# Fitting a helical minibinder to RuvC, one replacement at a time

The surface this binder covers on RuvC, the endonuclease that resolves Holliday junctions, combines helices, a stretch of strand and a short threonine- and glycine-containing loop. It offers methionine, leucine and tyrosine side chains to pack against, along with charged groups and exposed backbone for polar bonds.

The target sequence: MLYKEMDCDQGGPMLALGIDPGTAICGYGLVKLERSRLIPIHYGSILTDKDMLPEKRLQIIYEALTGLIKEYKPDFMSVEKLFFNRNVTTAIAVGQARGVIVLSAAMADLPVYEYTPIQIKQAITGTGRADKKQVTYMVMKLLHLTEEPKPDDTADALAIAITGLNFVREKDLMEKLK

The starting minibinder, 73 residues long: YSHMTREEGRRRIRELRREMGEAADAGDHERRWNAILELFDIADAHRIDVVLYVMLQLMLNRHRFQAAARRAQ

A model of the two together, with the target as the first chain:
């Protein structure tokens, strides 16, 4: 009886690493789903100096993410997809950072899931038209935060992590509503 | 909200859960958002955890909301 009663509600704990890509500021958020609760484990941003050589900035991002993955051992990484039709220079820089980020996951055999800005907004607020304030509000409420995560890249990374948990555990969570 | 009993708070939460579903079926983003705001205010005031429910409702209503929003256009 005990095992039956717990199967749907007790899907094993799951730890997501959410990443908001960037070279100057790369947001990260570690969020755990356990016993139907979202728990912020660790979050922040990786900062690199614009006066550094580009390859050194990418190295810092790679080493920081490798360190986070080794320490926290997440079950997967969630990353925001690149946005089309942006300034070419900015798109290349974000793409390079994103390549390094995904490489860090691949080196650790960590599954990577990607989500568009629309998917993230929909998952967090219920609408792909949400503004930044609505996304941040929901992040704070879902994680029981009393202070807004700063910089904005950190809040975005937490949103990306929650989105990953929603999509990966969708089947298990839907069965709880029956 | 602090003036409600906990029982009254739970009853209002059930009403807001219905309101969220109705707003999703109608494709009404503002109505749904206002219901979410009130839901969290009451849940906070009465220390009721609504996070899993909200997450699941946002996921379940994703497909229904998109279909309803297209018809309302």
């Amino acid at each position: 009886m005990l095992y039956k009663e717990m199967d749907c509600d007790q899907g094993g704990p799951m730890l997501a690493l959410g990443i908001d890509p960037g070279t100057a500021i790369c947001g990260y958020g570690l969020v755990k789903l356990e016993r139907s609760r979202l728990i912020p484990i660790h979050y922040g941003s990786i900062l690199t100096d614009k006066d550094m050589l580009p390859e050194k900035r990418l190295q810092i991002i790679y080493e920081a993410l490798t360190g986070l993955i080794k320490e926290y051992k997440p079950d997967f990484m969630s990353v925001e997809k690149l946005f089309f039709n942006r300034n070419v220079t900015t798109a290349i820089a974000v793409g390079q950072a994103r390549g390094v980020i995904v490489l860090s996951a691949a080196m650790a055999d960590l599954p990577v899931y990607e989500y568009t800005p629309i998917q993230i907004k929909q998952a967090i607020t219920g609408t792909g038209r949400a503004d930044k304030k609505q996304v941040t509000y929901m992040v704070m409420k879902l994680l029981h935060l009393t202070e807004e995560p700063k910089p904005d890249d950190t809040a975005d990374a937490l949103a990306i992590a929650i989105t990953g948990l929603n999509f990966v555990r969708e089947k298990d969570l839907m069965e709880k509503l029956k | 909200y602090s003036h409600m009993t906990r029982e009254e708070g739970r009853r209002r939460i059930r009403e807001l859960r219905r309101e969220m579903g109705e707003a999703a079926d109608a494709g009404d983003h503002e109505r749904r958002w206002n219901a979410i705001l009130e839901l969290f205010d009451i849940a906070d005031a009465h220390r009721i955890d609504v996070v899993l429910y909200v997450m699941l409702q946002l996921m379940l209503n994703r497909h229904r909301f998109q279909a309803a929003a297209r018809r309302a256009q």

The binder met this surface with its second and third helices. At each step, a script made one replacement in the parent sequence, meaning the best design so far. All structures and effects on binding described here came from computer prediction, not from measurements at the bench.

## Step 1: Tyr53Glu

Tyr53Glu made the binder superior to the parent sequence in predicted binding, and it was carried forward. Neither tyrosine nor glutamate at this helix 3 position kept up any contact with RuvC. Elsewhere, the binder's Arg32 moved its hydrogen bond from the backbone of target Gly126 to that of Thr125. The benefit may have been indirect, as the contacts at position 53 do not explain it.

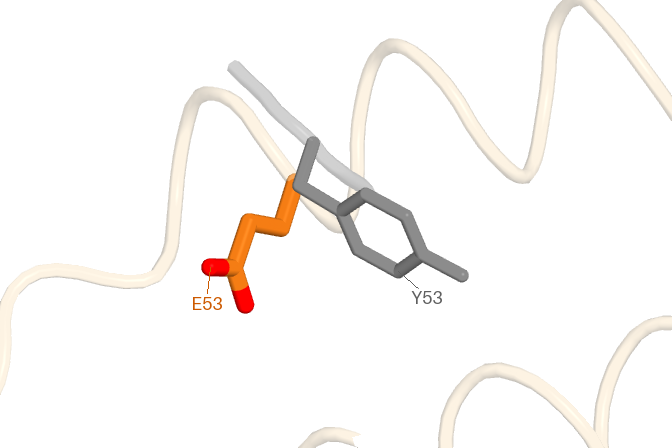
Tyr53Glu, with the old side chain in gray and the new one in orange; target residues, blue in these close-ups, are too distant to appear here. Each close-up shows one of several predicted models, with close polar atoms joined by dashes; only those that persist from model to model count as bonds in the text.

## Step 2: Leu56Met

The Leu56Met replacement left predicted affinity about where it was. In helix 3, leucine had rested against the target's Leu173 and Leu177, whereas methionine found no lasting partner. A new hydrogen bond from binder Asn61 to the backbone of target Gly126 may have offset the lost packing. Leucine stayed.

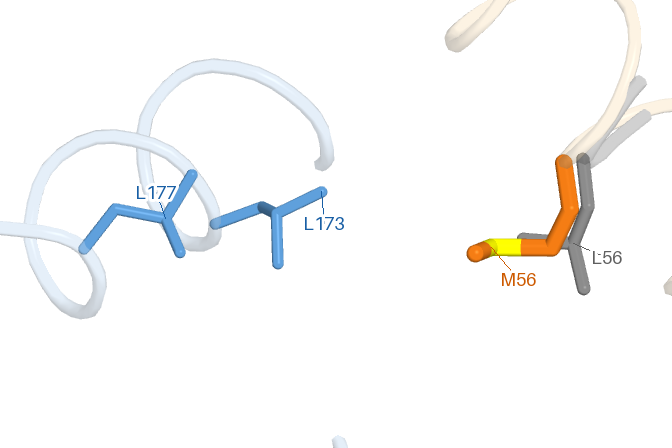
Leu56Met beside the target's Leu173 and Leu177.

## Step 3: Val51Arg

With Val51Arg applied, modelled binding was reduced, so valine was retained. This small helix 3 side chain had nestled among the target's Leu38, Leu142 and His144. Arginine formed hydrogen bonds to His144 and to the backbones of both leucines, but it also brought its positive charge close to target Arg37. That repulsion, together with the cost of putting a charge in a greasy spot, probably outweighed the added bonds.

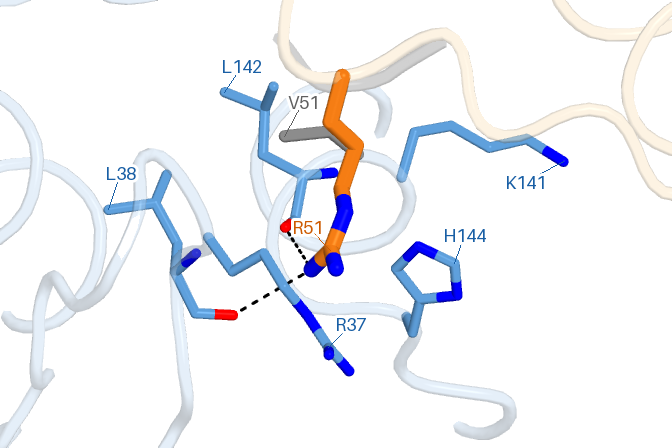
Val51Arg among the target's Arg37, Leu38, Lys141, Leu142 and His144.

## Step 4: Arg32Glu

Arg32Glu gave a far worse binder in the prediction and was dropped. From helix 2, arginine had hydrogen-bonded to the backbone of target Thr125 and leaned on Gly126. Glutamate instead made a hydrogen bond to target Thr127 and a salt bridge with Arg129.

The binder shifted on the surface, and its Trp33 and Phe40 both lost their packing against target Tyr137. A charged glutamate cannot donate a hydrogen bond to a backbone carbonyl as arginine can, and its new partners may have drawn the helix out of a better position.

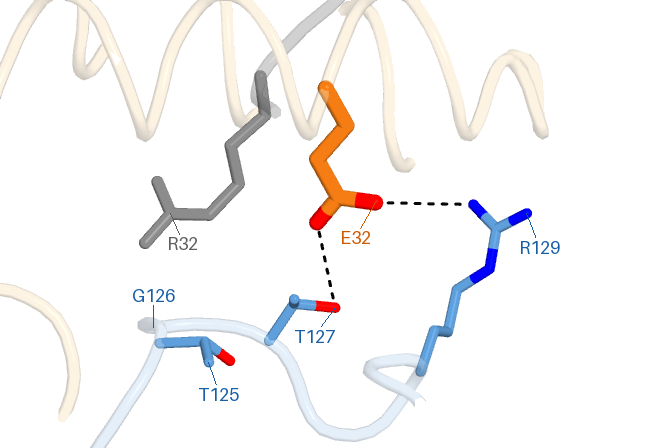
Arg32Glu next to the target's Thr125, Gly126, Thr127 and Arg129.

## Step 5: Trp33Asn

After Trp33Asn, expected affinity decreased sharply, and tryptophan was kept. Its broad ring had reached from helix 2 to cover the target's Gln134, Tyr137 and Met138. The asparagine variant could not be placed reliably on RuvC, so its contacts are unknown. A small polar amide probably could not stand in for so much nonpolar surface, which suggests that Trp33 was an anchor.

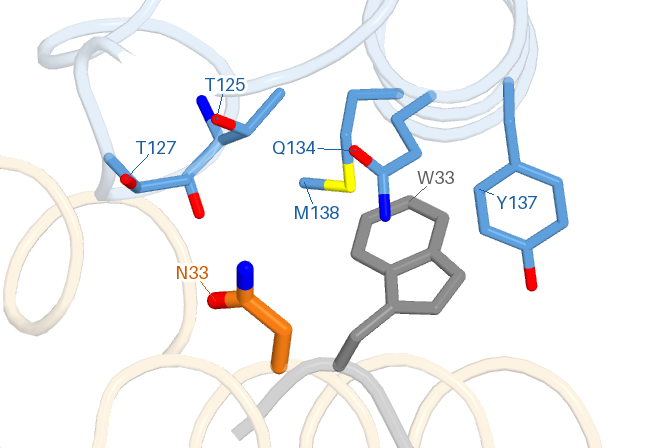
Trp33Asn, with the variant overlaid on the parent's pose, near the target's Thr125, Thr127, Gln134, Tyr137 and Met138.

## Step 6: Met55Phe

In terms of computed binding, Met55Phe put the design on par with the parent sequence. Methionine in helix 3 had touched target Leu38. Phenylalanine kept that contact and reached the target's Leu33, Ile162, Leu165 and Asn166, with its backbone also hydrogen-bonding to Asn166.

Meanwhile, binder Leu56 came away from target Leu173 and Leu177, and binder Leu60 from target Met174. The larger ring seems to have traded packing in one place for packing in another, and it was not adopted.

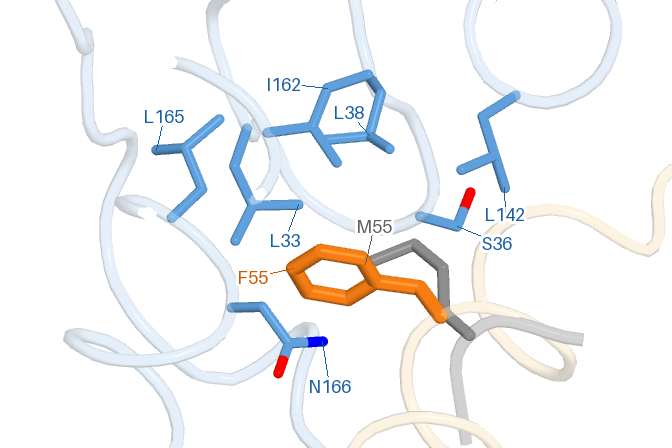
Met55Phe with surrounding target residues, including Leu33, Leu38, Ile162, Leu165 and Asn166.

## Step 7: Leu52Pro

The Leu52Pro replacement boosted predicted affinity and entered the parent sequence. Proline lay against target Ser36, just as leucine had. Elsewhere, binder Leu56 lost touch with target Leu173 and Leu177, and binder Met59 with target Asn166, so added contacts cannot account for the gain.

Position 52 sits near the beginning of helix 3. Proline is often tolerated in a helix's first turn, where its missing amide hydrogen is not needed, and its rigid ring may have steadied the backbone here.

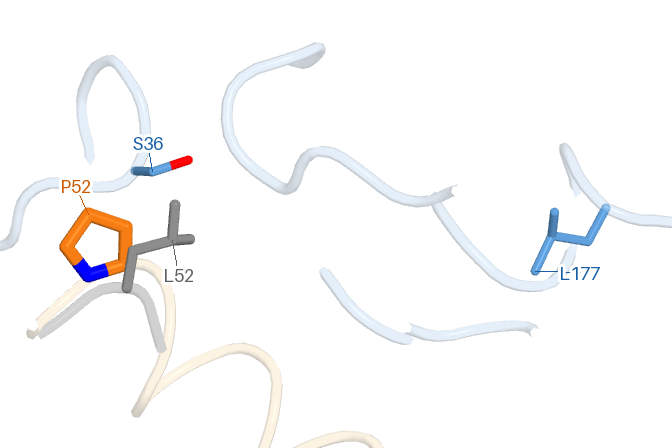
Leu52Pro with the target's Ser36 and Leu177.

## Step 8: Arg32Tyr

With Arg32Tyr in place, binding was predicted to be enhanced, and this variant became the parent sequence. Tyrosine preserved the hydrogen bond to the backbone of target Thr125 and laid its ring against Thr125 and Thr127, where arginine had touched Gly126. Binder Asp49 also gained a hydrogen bond to target His144, while binder Leu58 reached target Met138 and binder Phe65 reached Gly126. Binder Arg62 lost its bond to target Asn166.

Positive charge was evidently dispensable at position 32. Arginine and tyrosine can both donate a hydrogen bond, unlike glutamate, and tyrosine's flat, less flexible side chain may have fitted the loop better.

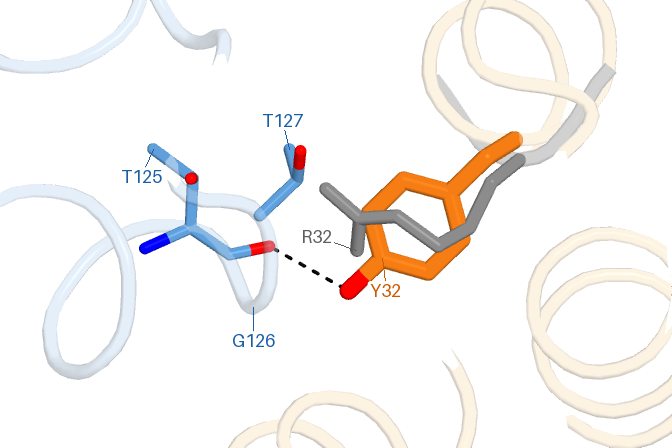
Arg32Tyr alongside the target's Thr125, Gly126 and Thr127.

## Step 9: Leu60Val

Leu60Val brought no real change in modelled binding and was set aside. Leucine had extended from helix 3 to target Tyr3, while the shorter valine made no consistent contact. That bit of packing apparently contributed little.

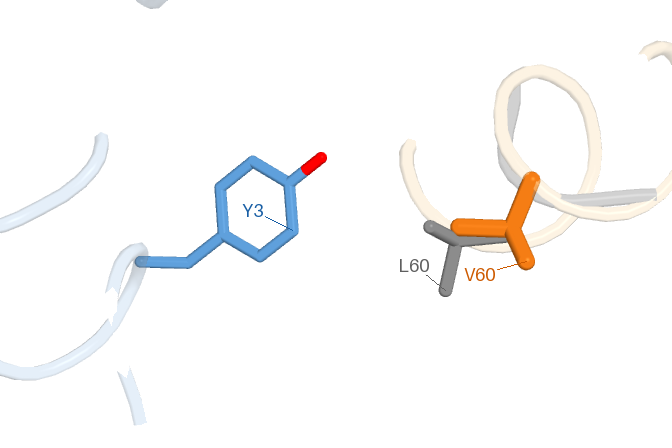
Leu60Val and the target's Tyr3.

## Step 10: Leu58Val

Following Leu58Val, predicted affinity stayed put. Leucine in helix 3 had spanned the target's Thr125, Met138 and Leu142, and valine held on to Thr125 alone. Binder Arg62 picked up a contact with target Gly126, which may have compensated, or a smaller hydrophobic residue may simply have been enough. The parent sequence kept leucine.

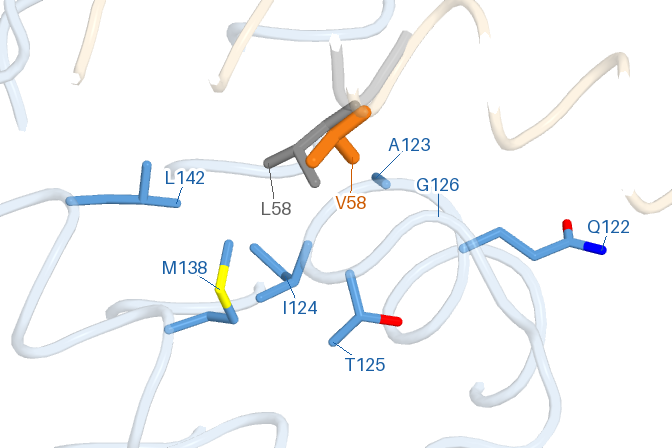
Leu58Val facing the target's Gln122 through Gly126, Met138 and Leu142.

## Step 11: Phe40His

For binding RuvC, Phe40His was computed to be level with the parent sequence, so phenylalanine remained. This helix 2 ring had pressed against the target's Tyr137, Met138 and Lys141. Histidine gave up Met138 but kept the others, and binder Val51 gained contact with target His144. A smaller, more polar ring could apparently do much the same job.

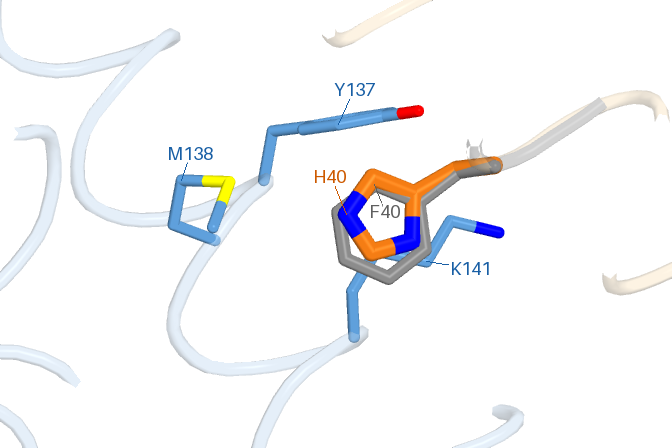
Phe40His beside the target's Tyr137, Met138 and Lys141.

## Step 12: Phe65His

The Phe65His replacement compromised predicted affinity and was discarded. Phenylalanine in helix 3 had covered Gly126 and Thr127 in the target's loop, but histidine made no stable contact. Binder Leu56 and Leu58 also lost their respective contacts with target Tyr3 and Met138.

Glycine leaves the backbone open for a flat ring to lie on, and the more polar histidine may have preferred water. The same exchange had been tolerated at position 40, where histidine stayed on the target.

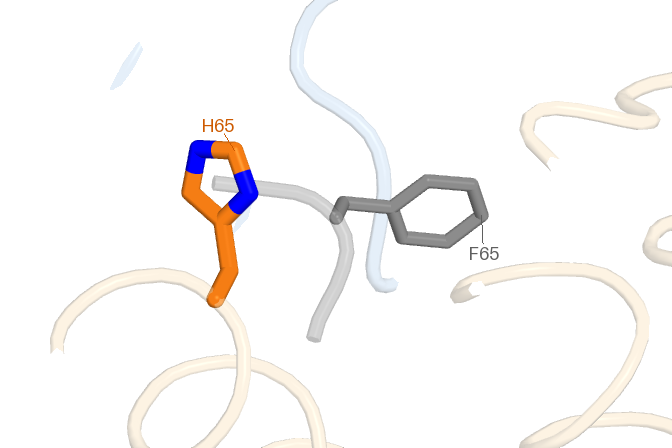
Phe65His, with the parent binder overlaid on the new pose and no target residue near enough to draw.

## Step 13: Gln66Arg

With Gln66Arg applied, computed binding was maintained. Both side chains only grazed target Gln122 from helix 3, so the added charge found no close partner. Binder Arg62 gained packing against target Gly126 and a hydrogen bond to Asn166, while binder Leu56 lost target Tyr3. Glutamine was retained.

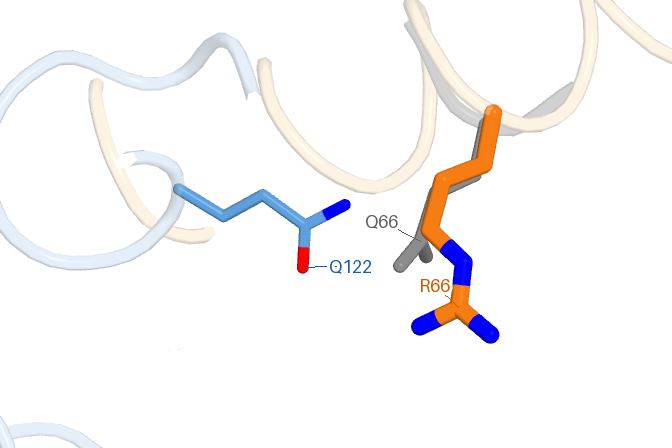
Gln66Arg near the target's Gln122.

## Step 14: Leu37Tyr

Leu37Tyr made no appreciable difference to predicted binding and was not carried forward. Either residue could rest on target Tyr137 from helix 2. The larger ring found no new partners, and binder Trp33 lost its own contact with Tyr137, hinting that the two binder rings competed for the same surface.

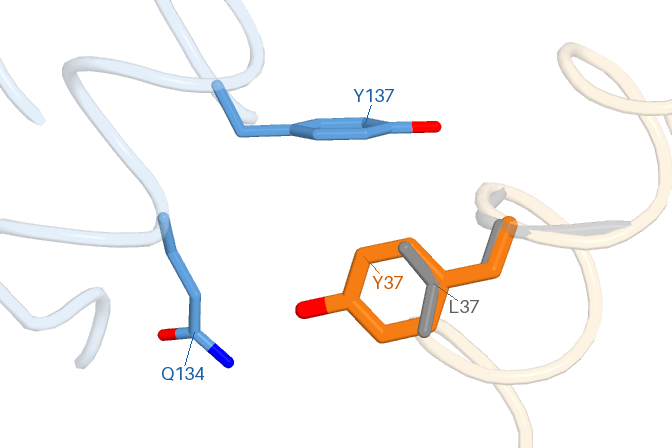
Leu37Tyr with the target's Gln134 and Tyr137.

## Step 15: Leu37Glu

With Leu37Glu, expected affinity held steady, and leucine stayed. Glutamate merely brushed target Tyr137, where leucine had packed against it, and binder Asp49 lost its hydrogen bond to target His144. Since aliphatic, aromatic and acidic residues all fared alike, position 37 probably bore little of the load.

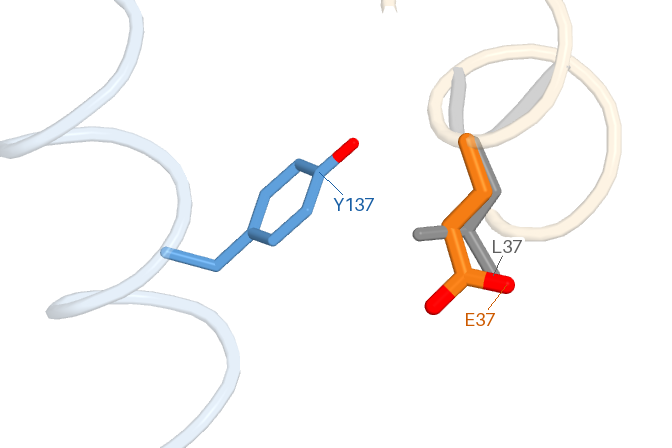
Leu37Glu next to the target's Tyr137.

## The resulting design

The best design came from step 8 and combined Tyr53Glu, Leu52Pro and Arg32Tyr. It was predicted to bind far better than the starting sequence, with a confidently modelled interface.

Its sequence: YSHMTREEGRRRIRELRREMGEAADAGDHERYWNAILELFDIADAHRIDVVPEVMLQLMLNRHRFQAAARRAQ

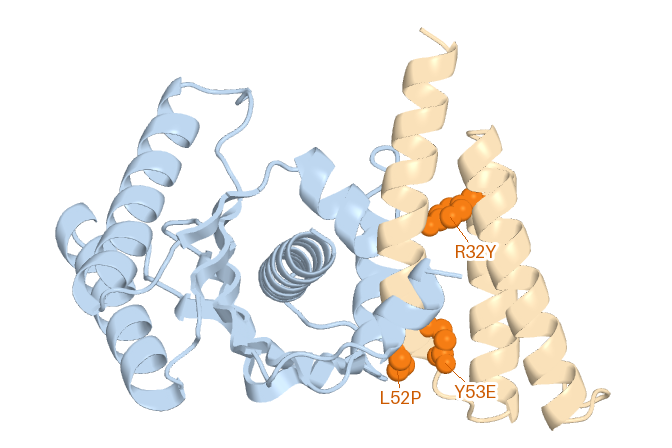
The whole complex, with RuvC in pale blue, the binder in pale orange and the side chains from Arg32Tyr, Leu52Pro and Tyr53Glu as orange spheres.

## What RuvC wants from a binder

The predictions favor aromatic side chains at three binder positions. Trp33 covers the target's Gln134, Tyr137 and Met138. Tyr32 combines ring packing with a hydrogen bond to the backbone of target Thr125, and Phe65 lies over target Gly126 and Thr127. Early in helix 3, they favor a small nonpolar residue at 51, proline at 52 and glutamate at 53, the latter two for reasons their contacts do not reveal.

Modelled salt bridges joined binder Asp44, Asp49 and Arg62 to target Lys141, Arg37 and Glu170, respectively, though those binder residues were never replaced. Binder positions 37, 40, 55, 56, 58, 60 and 66 tolerated the alternatives tried.

The predictions argue against a small polar residue at binder position 33, histidine at 65, an acid at 32 and a positive charge at 51, beside target Arg37. The last two made new polar bonds and still lowered predicted binding, so an added bond is best judged together with what it disturbs.